Student: The target is a BRA-3-like lectin from Diadema antillarum, possibly a single domain of it: MSTTTWYEAFDFCDTLPPVQIGLEYRYPSLLVFESFVEFDFFVNEIASNNSSPSDSYWLNCNDLAVEGEWICLVDREGNTTQFRNWRTGEPNNWHNGVDGQDCGRSWYETFEYDDLFCDNNGKVKPACHVRVSP

The starting binder is a nanobody, numbered sequentially along its chain: EVQLVESGGGQVETGGSLRLSCQASGSLSSFIFMAWFRQRPGKEREFVATIKMGNGATTYGSSVKGRFTISRDNAKSTVYLQMNSLKPEDTAVYYCYAFKYGGKSWGQGTQVTVSS

Backbone model:
Amino acid sequence: MSTTTWYEAFDFCDTLPPVQIGLEYRYPSLLVFESFVEFDFFVNEIASNNSSPSDSYWLNCNDLAVEGEWICLVDREGNTTQFRNWRTGEPNNWHNGVDGQDCGRSWYETFEYDDLFCDNNGKVKPACHVRVSP
Amino acid sequence: EVQLVESGGGQVETGGSLRLSCQASGSLSSFIFMAWFRQRPGKEREFVATIKMGNGATTYGSSVKGRFTISRDNAKSTVYLQMNSLKPEDTAVYYCYAFKYGGKSWGQGTQVTVSS
Repeated sequence: MSTTTWYEAFDFCDTLPPVQIGLEYRYPSLLVFESFVEFDFFVNEIASNNSSPSDSYWLNCNDLAVEGEWICLVDREGNTTQFRNWRTGEPNNWHNGVDGQDCGRSWYETFEYDDLFCDNNGKVKPACHVRVSP
Repeated sequence: EVQLVESGGGQVETGGSLRLSCQASGSLSSFIFMAWFRQRPGKEREFVATIKMGNGATTYGSSVKGRFTISRDNAKSTVYLQMNSLKPEDTAVYYCYAFKYGGKSWGQGTQVTVSS
């Protein structure tokens, strides 16, 4: 996948067809982690085998509604997680005068969380996930 | 249920201007942000512009920055896209989009055709 803005990554995942898991259909959404176990599994089993060290991925986390109040969505229905894995010193909300860095991404090499301008293009790739726990 | 209706599309010559409108059936303040996307023939839908409902901050796709302007009129529950210096590569169906946590609304799209 080539790099996108956060808006394009979110839309891409939100348009994917549902996946059947057991007797239920689960709808993909933008990458998010609900626990360190999920994060650690992604880093050590998925990303290390399928990504270059320079890869960075958009997360389903933003503070677009209220600056500094980060929300991470785990599905398309508005459910959230309180799990966070920010790099030291993040989010730092660097500004270009009008708007801040309102979207979360995985930082390359460690995949810890960093904030970035949501309209940034050329640095971050989309990644989608399907929630496996209710 | 909030509905979005786009208008203002049409055919225009290279270098021309158009203004798209997106009228919502309810208050814009219920959304986190509103946006315009477009889908060019044979391409994936792509980001064009956003406006945050809380503070009015705007962002733009790199191919339209400096030529397009997103704005809003809260009293009319309407978001606009002013498109200037149009190019043939701007030919697309333009979609209005509104986001809130746990929900989204799309318009049906309006065609913009830029002739050389």

What does the site look like?

Tutor: Target helices supply aromatic W6, Y7 and F10 beside acidic E8, D11 and D14. Its loops add nonpolar L64, A65, I71 and L73, the R76 to G78 stretch, F117, and acidic D99, D102 and D119. Every structure and change in binding here is a prediction, not a measurement.

Student: Each step alters the template, the best design so far. What does T59→R do in the binder's CDR2?

Tutor: Computed binding goes up. Threonine only rests against target D119, whereas arginine forms a salt bridge with it and also lies against target F117. A long, positive side chain seems to suit this acidic and aromatic patch. R59 joins the template.

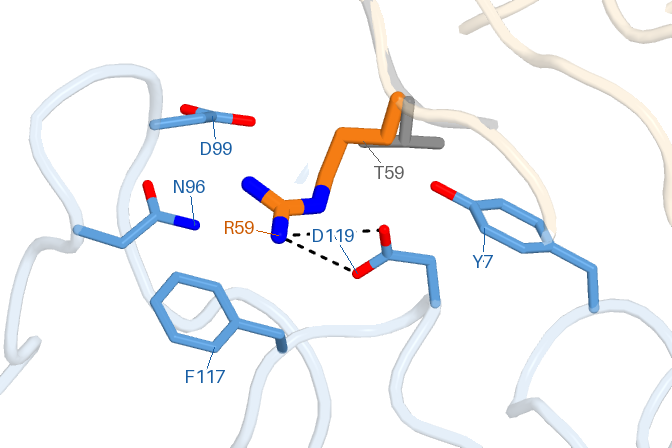
T59→R near target F117 and D119, with the old side chain gray, the new one orange and target residues blue. Dashes in these pictures mark polar contacts in a single prediction; only those that persist from model to model count as bonds in the text.

Student: And Y101→P, in CDR3?

Tutor: Predicted affinity increases, so P101 stays. Tyrosine hydrogen-bonds to target N62 and touches A65, I71 and L73, while proline keeps only L73. Losing contacts doesn't explain a gain, though proline's ring may hold the loop in a useful shape.

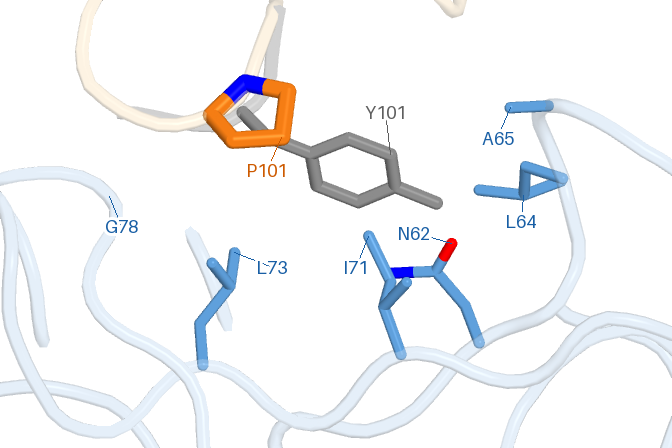
Y101→P with target N62, A65, I71 and L73.

Student: What about T50→E + P101→G?

Tutor: That is a large predicted loss, with no reliable bound structure. In the template, T50 of CDR2 touches target Y7 and P101 touches target L73. Glutamate brings negative charge to an acidic site and glycine loosens the loop, but either could be responsible.

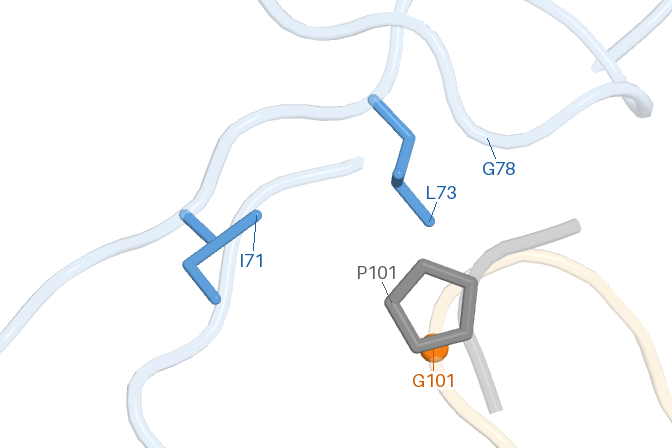
The P101→G substitution near target I71, L73 and G78.

Student: How does G102→S fare in CDR3?

Tutor: Computed binding goes down. Glycine grazes target R76, E77 and G78, and serine only the latter two. Binder P101 gains a backbone hydrogen bond to target G78, and binder K52 settles against target D99, so the contacts don't account for the loss.

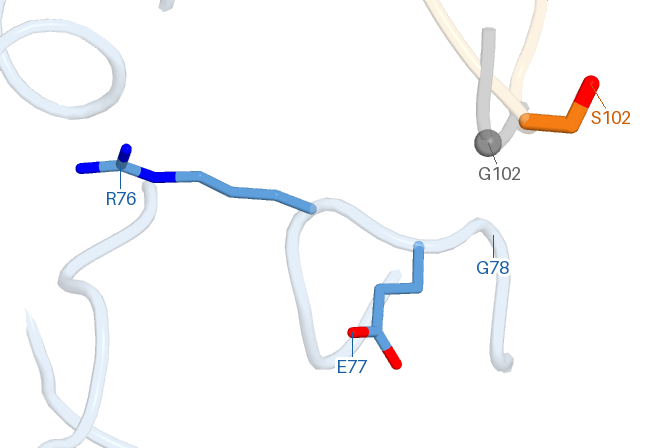
G102→S beside target R76, E77 and G78.

Student: And K104→R, in the same loop?

Tutor: Predicted affinity is essentially unchanged. Both side chains form a salt bridge with target D14. Arginine also reaches target R76 and hydrogen-bonds to its backbone, without evident benefit here. The template keeps lysine.

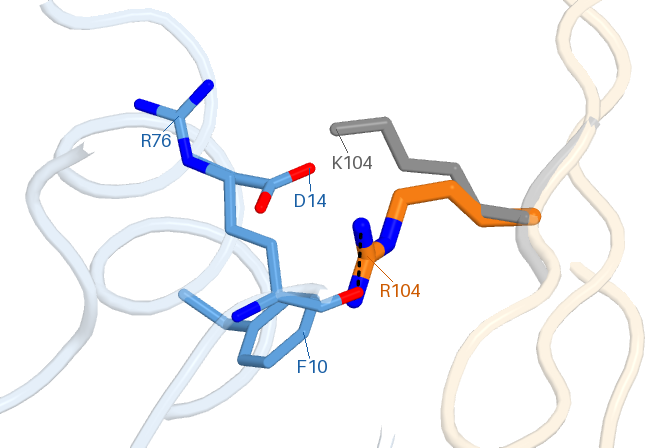
K104→R with target F10, D14 and R76.

Student: What happens with R59→K?

Tutor: It is predicted to diminish binding. Lysine still touches target D119, but its salt bridge shifts to target D99 and the F117 contact disappears. Charge alone appears insufficient; arginine's broad, flat tip may engage F117 and D119 together more easily.

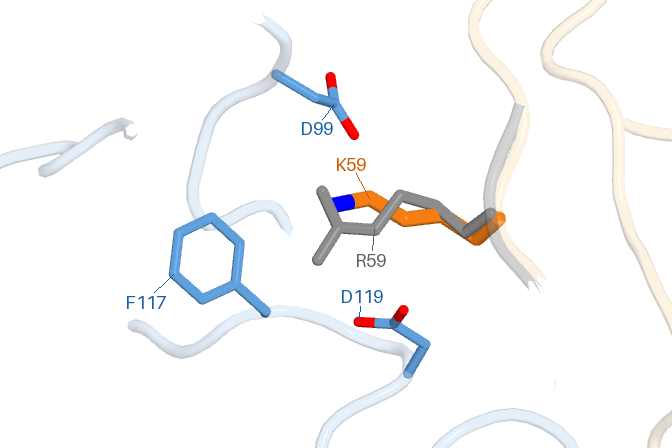
R59→K among target D99, F117 and D119.

Student: What about I32→L + F99→M?

Tutor: Computed binding goes down sharply, and the complex can't be modelled with confidence. In the template, I32 of CDR1 meets target L64 and A65, and F99 of CDR3 meets target F10 and L73. Both replacements are still hydrophobic, so shape may matter, but their effects can't be separated.

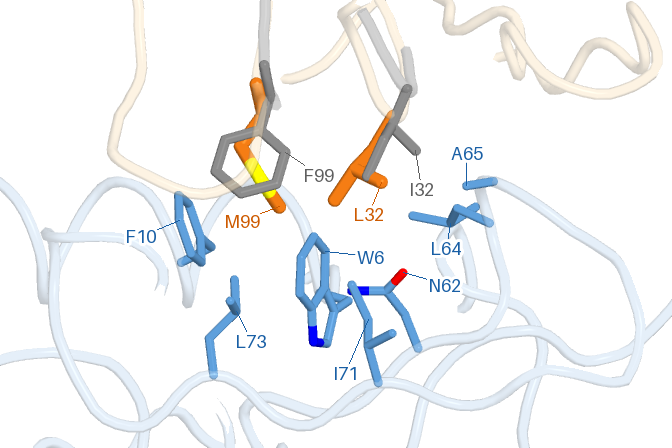
I32→L + F99→M with target F10, L64, A65 and L73.

Student: And R59→V + K104→N?

Tutor: Predicted affinity decreases greatly. Valine touches target D119 but loses the salt bridge and F117. Asparagine touches target F10 and replaces the salt bridge to D14 with a hydrogen bond. Removing positive charge opposite acidic residues is a plausible cause, though neither substitution can be singled out.

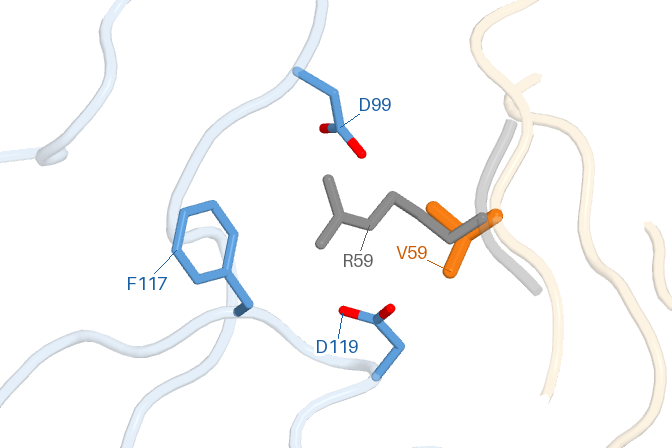
The R59→V substitution near target D99, F117 and D119.

Student: What does K52→V do in CDR2?

Tutor: It brings a large predicted loss. Lysine lies along target L64 and forms salt bridges with target D99 and D102. Valine keeps L64 and meets target Q101, but offers the aspartates nothing, which suggests the charged tip is what counts.

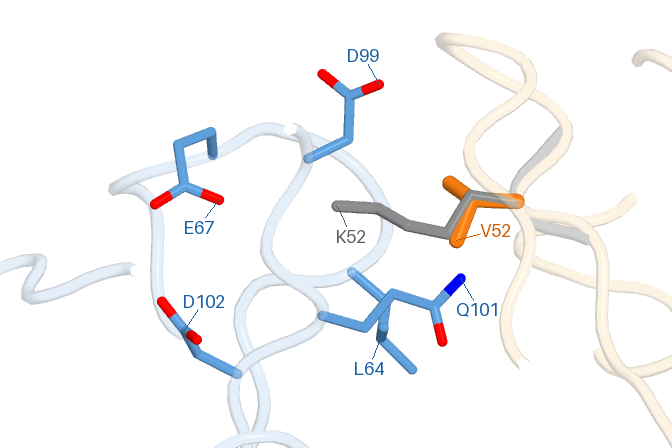
K52→V with target L64, D99, Q101 and D102.

Student: And R59→L?

Tutor: Computed binding goes down steeply, leaving no trustworthy bound arrangement. Leucine could in principle lie against target F117, but it can't replace arginine's salt bridge to D119. Hydrophobic bulk seems a poor substitute here.

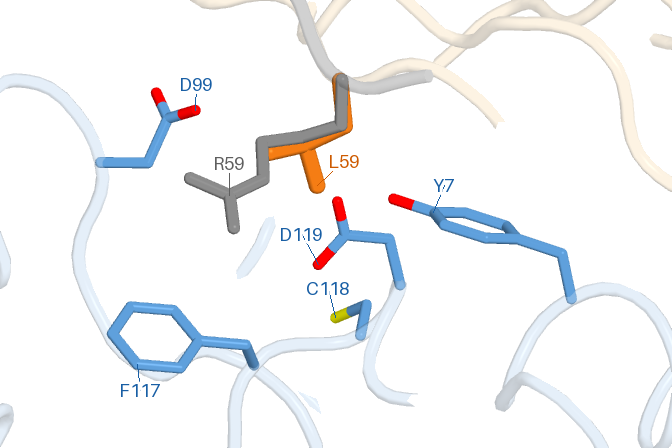
R59→L near target F117 and D119.

Student: What about G102→S + K104→R?

Tutor: The pair is predicted to boost binding, and both enter the template. Serine, like glycine, only skims target R76 to G78. Arginine keeps the salt bridge to target D14, lies against F10 and R76, and hydrogen-bonds to the R76 backbone. Elsewhere, binder P101 gains a backbone hydrogen bond to target G78, binder F37 meets target E8, and binder F99 meets target W6. Alone, serine is a predicted loss and arginine is neutral, so the benefit belongs to the combination, perhaps because together they seat CDR3 better.

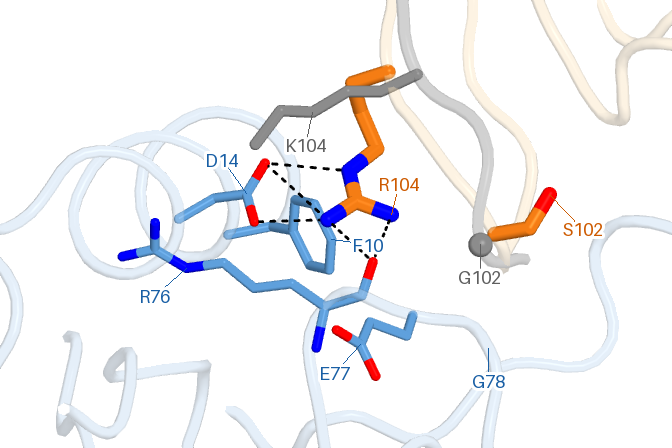
G102→S + K104→R with target F10, D14, R76, E77 and G78.

Student: How does S102→N + R104→H compare with that template?

Tutor: Predicted affinity decreases markedly, and the binder's placement becomes uncertain. Histidine is shorter than arginine and mostly uncharged, so it probably can't sustain the salt bridge to target D14. Asparagine might also crowd target R76 to G78, which serine only brushes. Either could contribute.

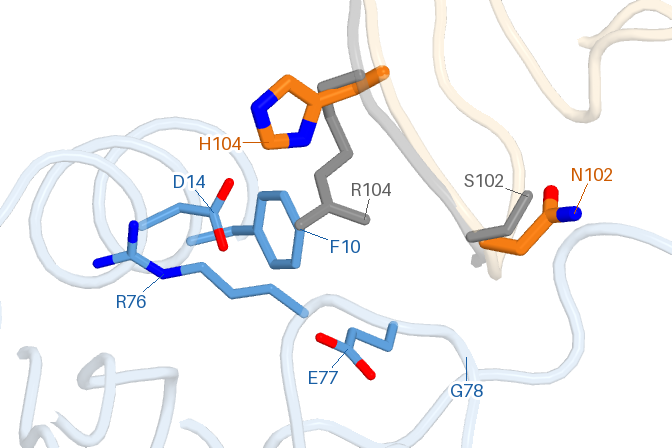
S102→N + R104→H near target F10, D14, R76, E77 and G78.

Student: And Y97→R, at the base of CDR3?

Tutor: It is predicted to diminish binding greatly. Tyrosine only grazes target F10, while arginine forms salt bridges with target D11 and D14. Nearby contacts shift too: binder F99 leaves target W6 for L73, and binder W106 meets target T15. The new bridges don't explain a loss; perhaps tyrosine supports the loop's shape.

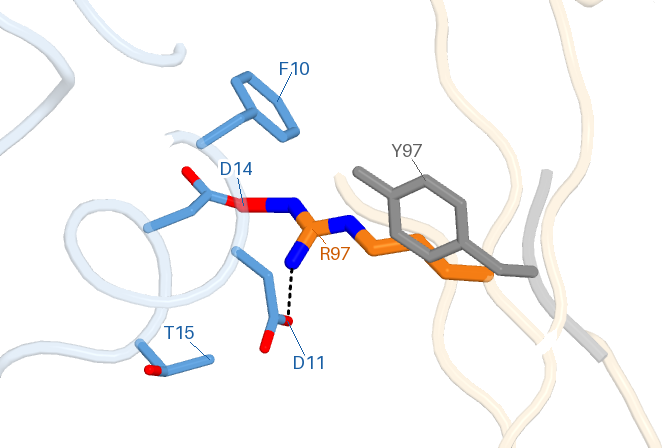
Y97→R with target F10, D11, D14 and T15.

Student: What about R104→V?

Tutor: That is a predicted loss. Valine scarcely reaches target F10 and D14, giving up the salt bridge and the hydrogen bond to the R76 backbone. Binder F47 also loses touch with target D119. The position appears to need reach and charge.

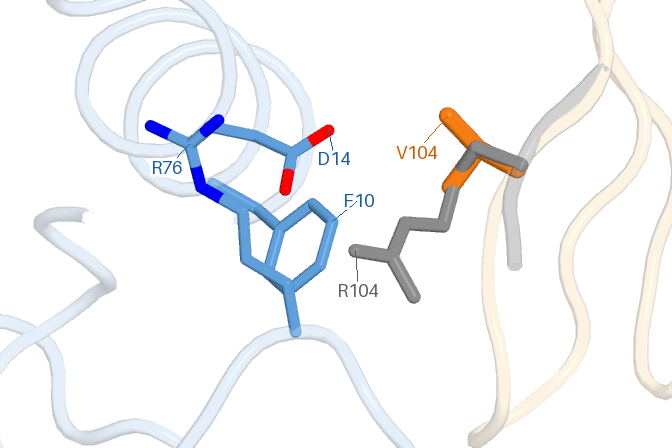
R104→V near target F10, D14 and R76.

Student: And Y97→D?

Tutor: Computed binding goes down a long way. Aspartate sits near target D11, where like charges would repel. Binder R104 gains a salt bridge to D11, but binder F47, F99 and P101 lose target D119, W6 and L73, respectively. Since either charge at 97 fares badly, losing the tyrosine ring may be the shared problem.

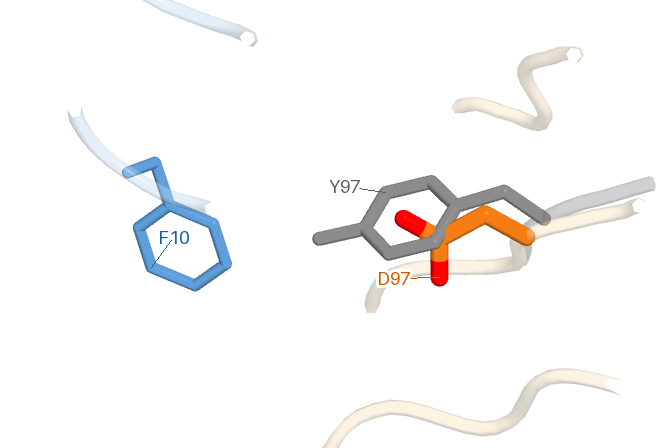
Y97→D beside target F10.

Student: What does R104→N do?

Tutor: Predicted affinity decreases sharply. Asparagine hydrogen-bonds to target D14, but the salt bridge and the contacts with F10 and R76 are gone, and binder F99 loses target W6. As with valine, a short neutral side chain seems inadequate, though the contacts don't show why asparagine costs more.

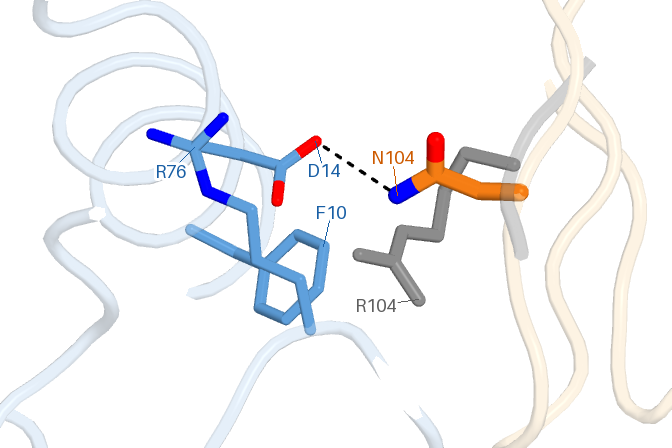
R104→N with target F10, D14 and R76.

Student: And K52→S + R104→N?

Tutor: The result is a large predicted loss, without a dependable model of the complex. It removes the charges that pair with target D99, D102 and D14. R104→N is very costly in the predictions by itself, so serine's share is unknown.

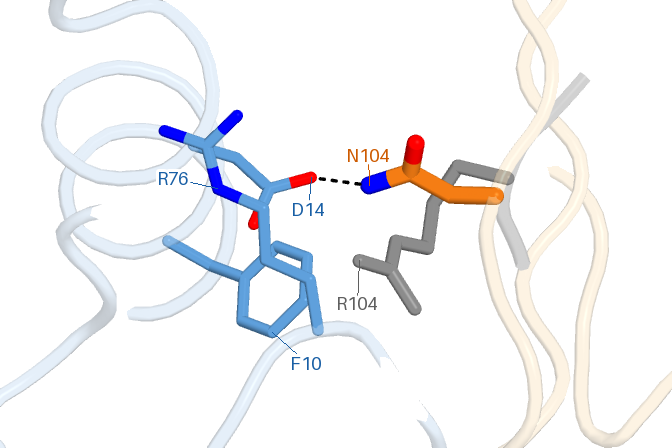
The R104→N substitution near target F10, D14 and R76.

Student: What about I32→W?

Tutor: Computed binding holds about steady. Tryptophan keeps isoleucine's contacts with target L64 and A65 and extends to I71. There seems to be room for a larger hydrophobic group but no clear reward, so I32 stays.

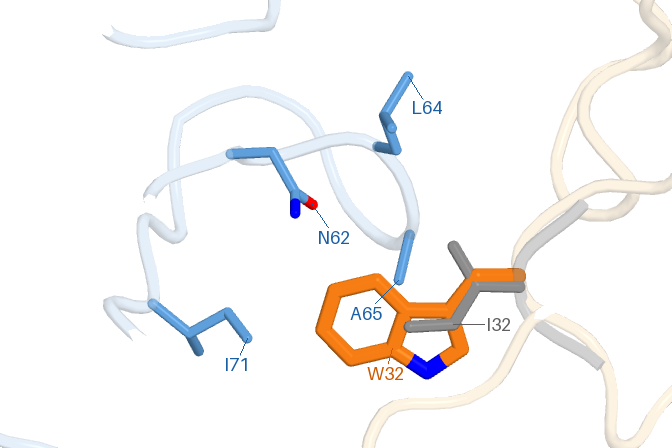
I32→W with target L64, A65 and I71.

Student: Which design comes out best overall?

Tutor: The one carrying T59→R + Y101→P + G102→S + K104→R. It shows a large predicted gain over the start, and its interface is modelled with confidence: EVQLVESGGGQVETGGSLRLSCQASGSLSSFIFMAWFRQRPGKEREFVATIKMGNGATRYGSSVKGRFTISRDNAKSTVYLQMNSLKPEDTAVYYCYAFKPSGRSWGQGTQVTVSS

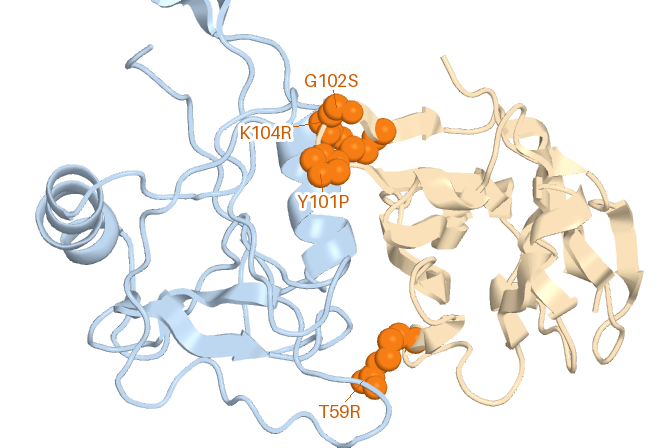
The final complex, with the target pale blue, the binder pale orange and side chains that differ from the start as orange spheres.

Student: So what does this target want from a binder?

Tutor: The predictions favor long, positive side chains placed opposite its acidic residues: binder K52 facing target D99 and D102, R59 facing D119 and F117, and R104 facing D14 and the R76 backbone. The binder's framework R45 also pairs with target D11, though no step tests it.

Alongside these charges, binder F33, F37, F47 and F99 cover the target helix bearing W6, Y7 and F10, while a hydrophobic residue at binder position 32 meets target L64 and A65. In CDR3, the predictions favor keeping Y97, proline at 101 against target L73, and serine at 102 when arginine is at 104.

They argue against shorter, neutral side chains at binder positions 52, 59 and 104, lysine in place of R59, and either charge at 97. Even on this acidic surface, an extra salt bridge is no guarantee of a predicted gain.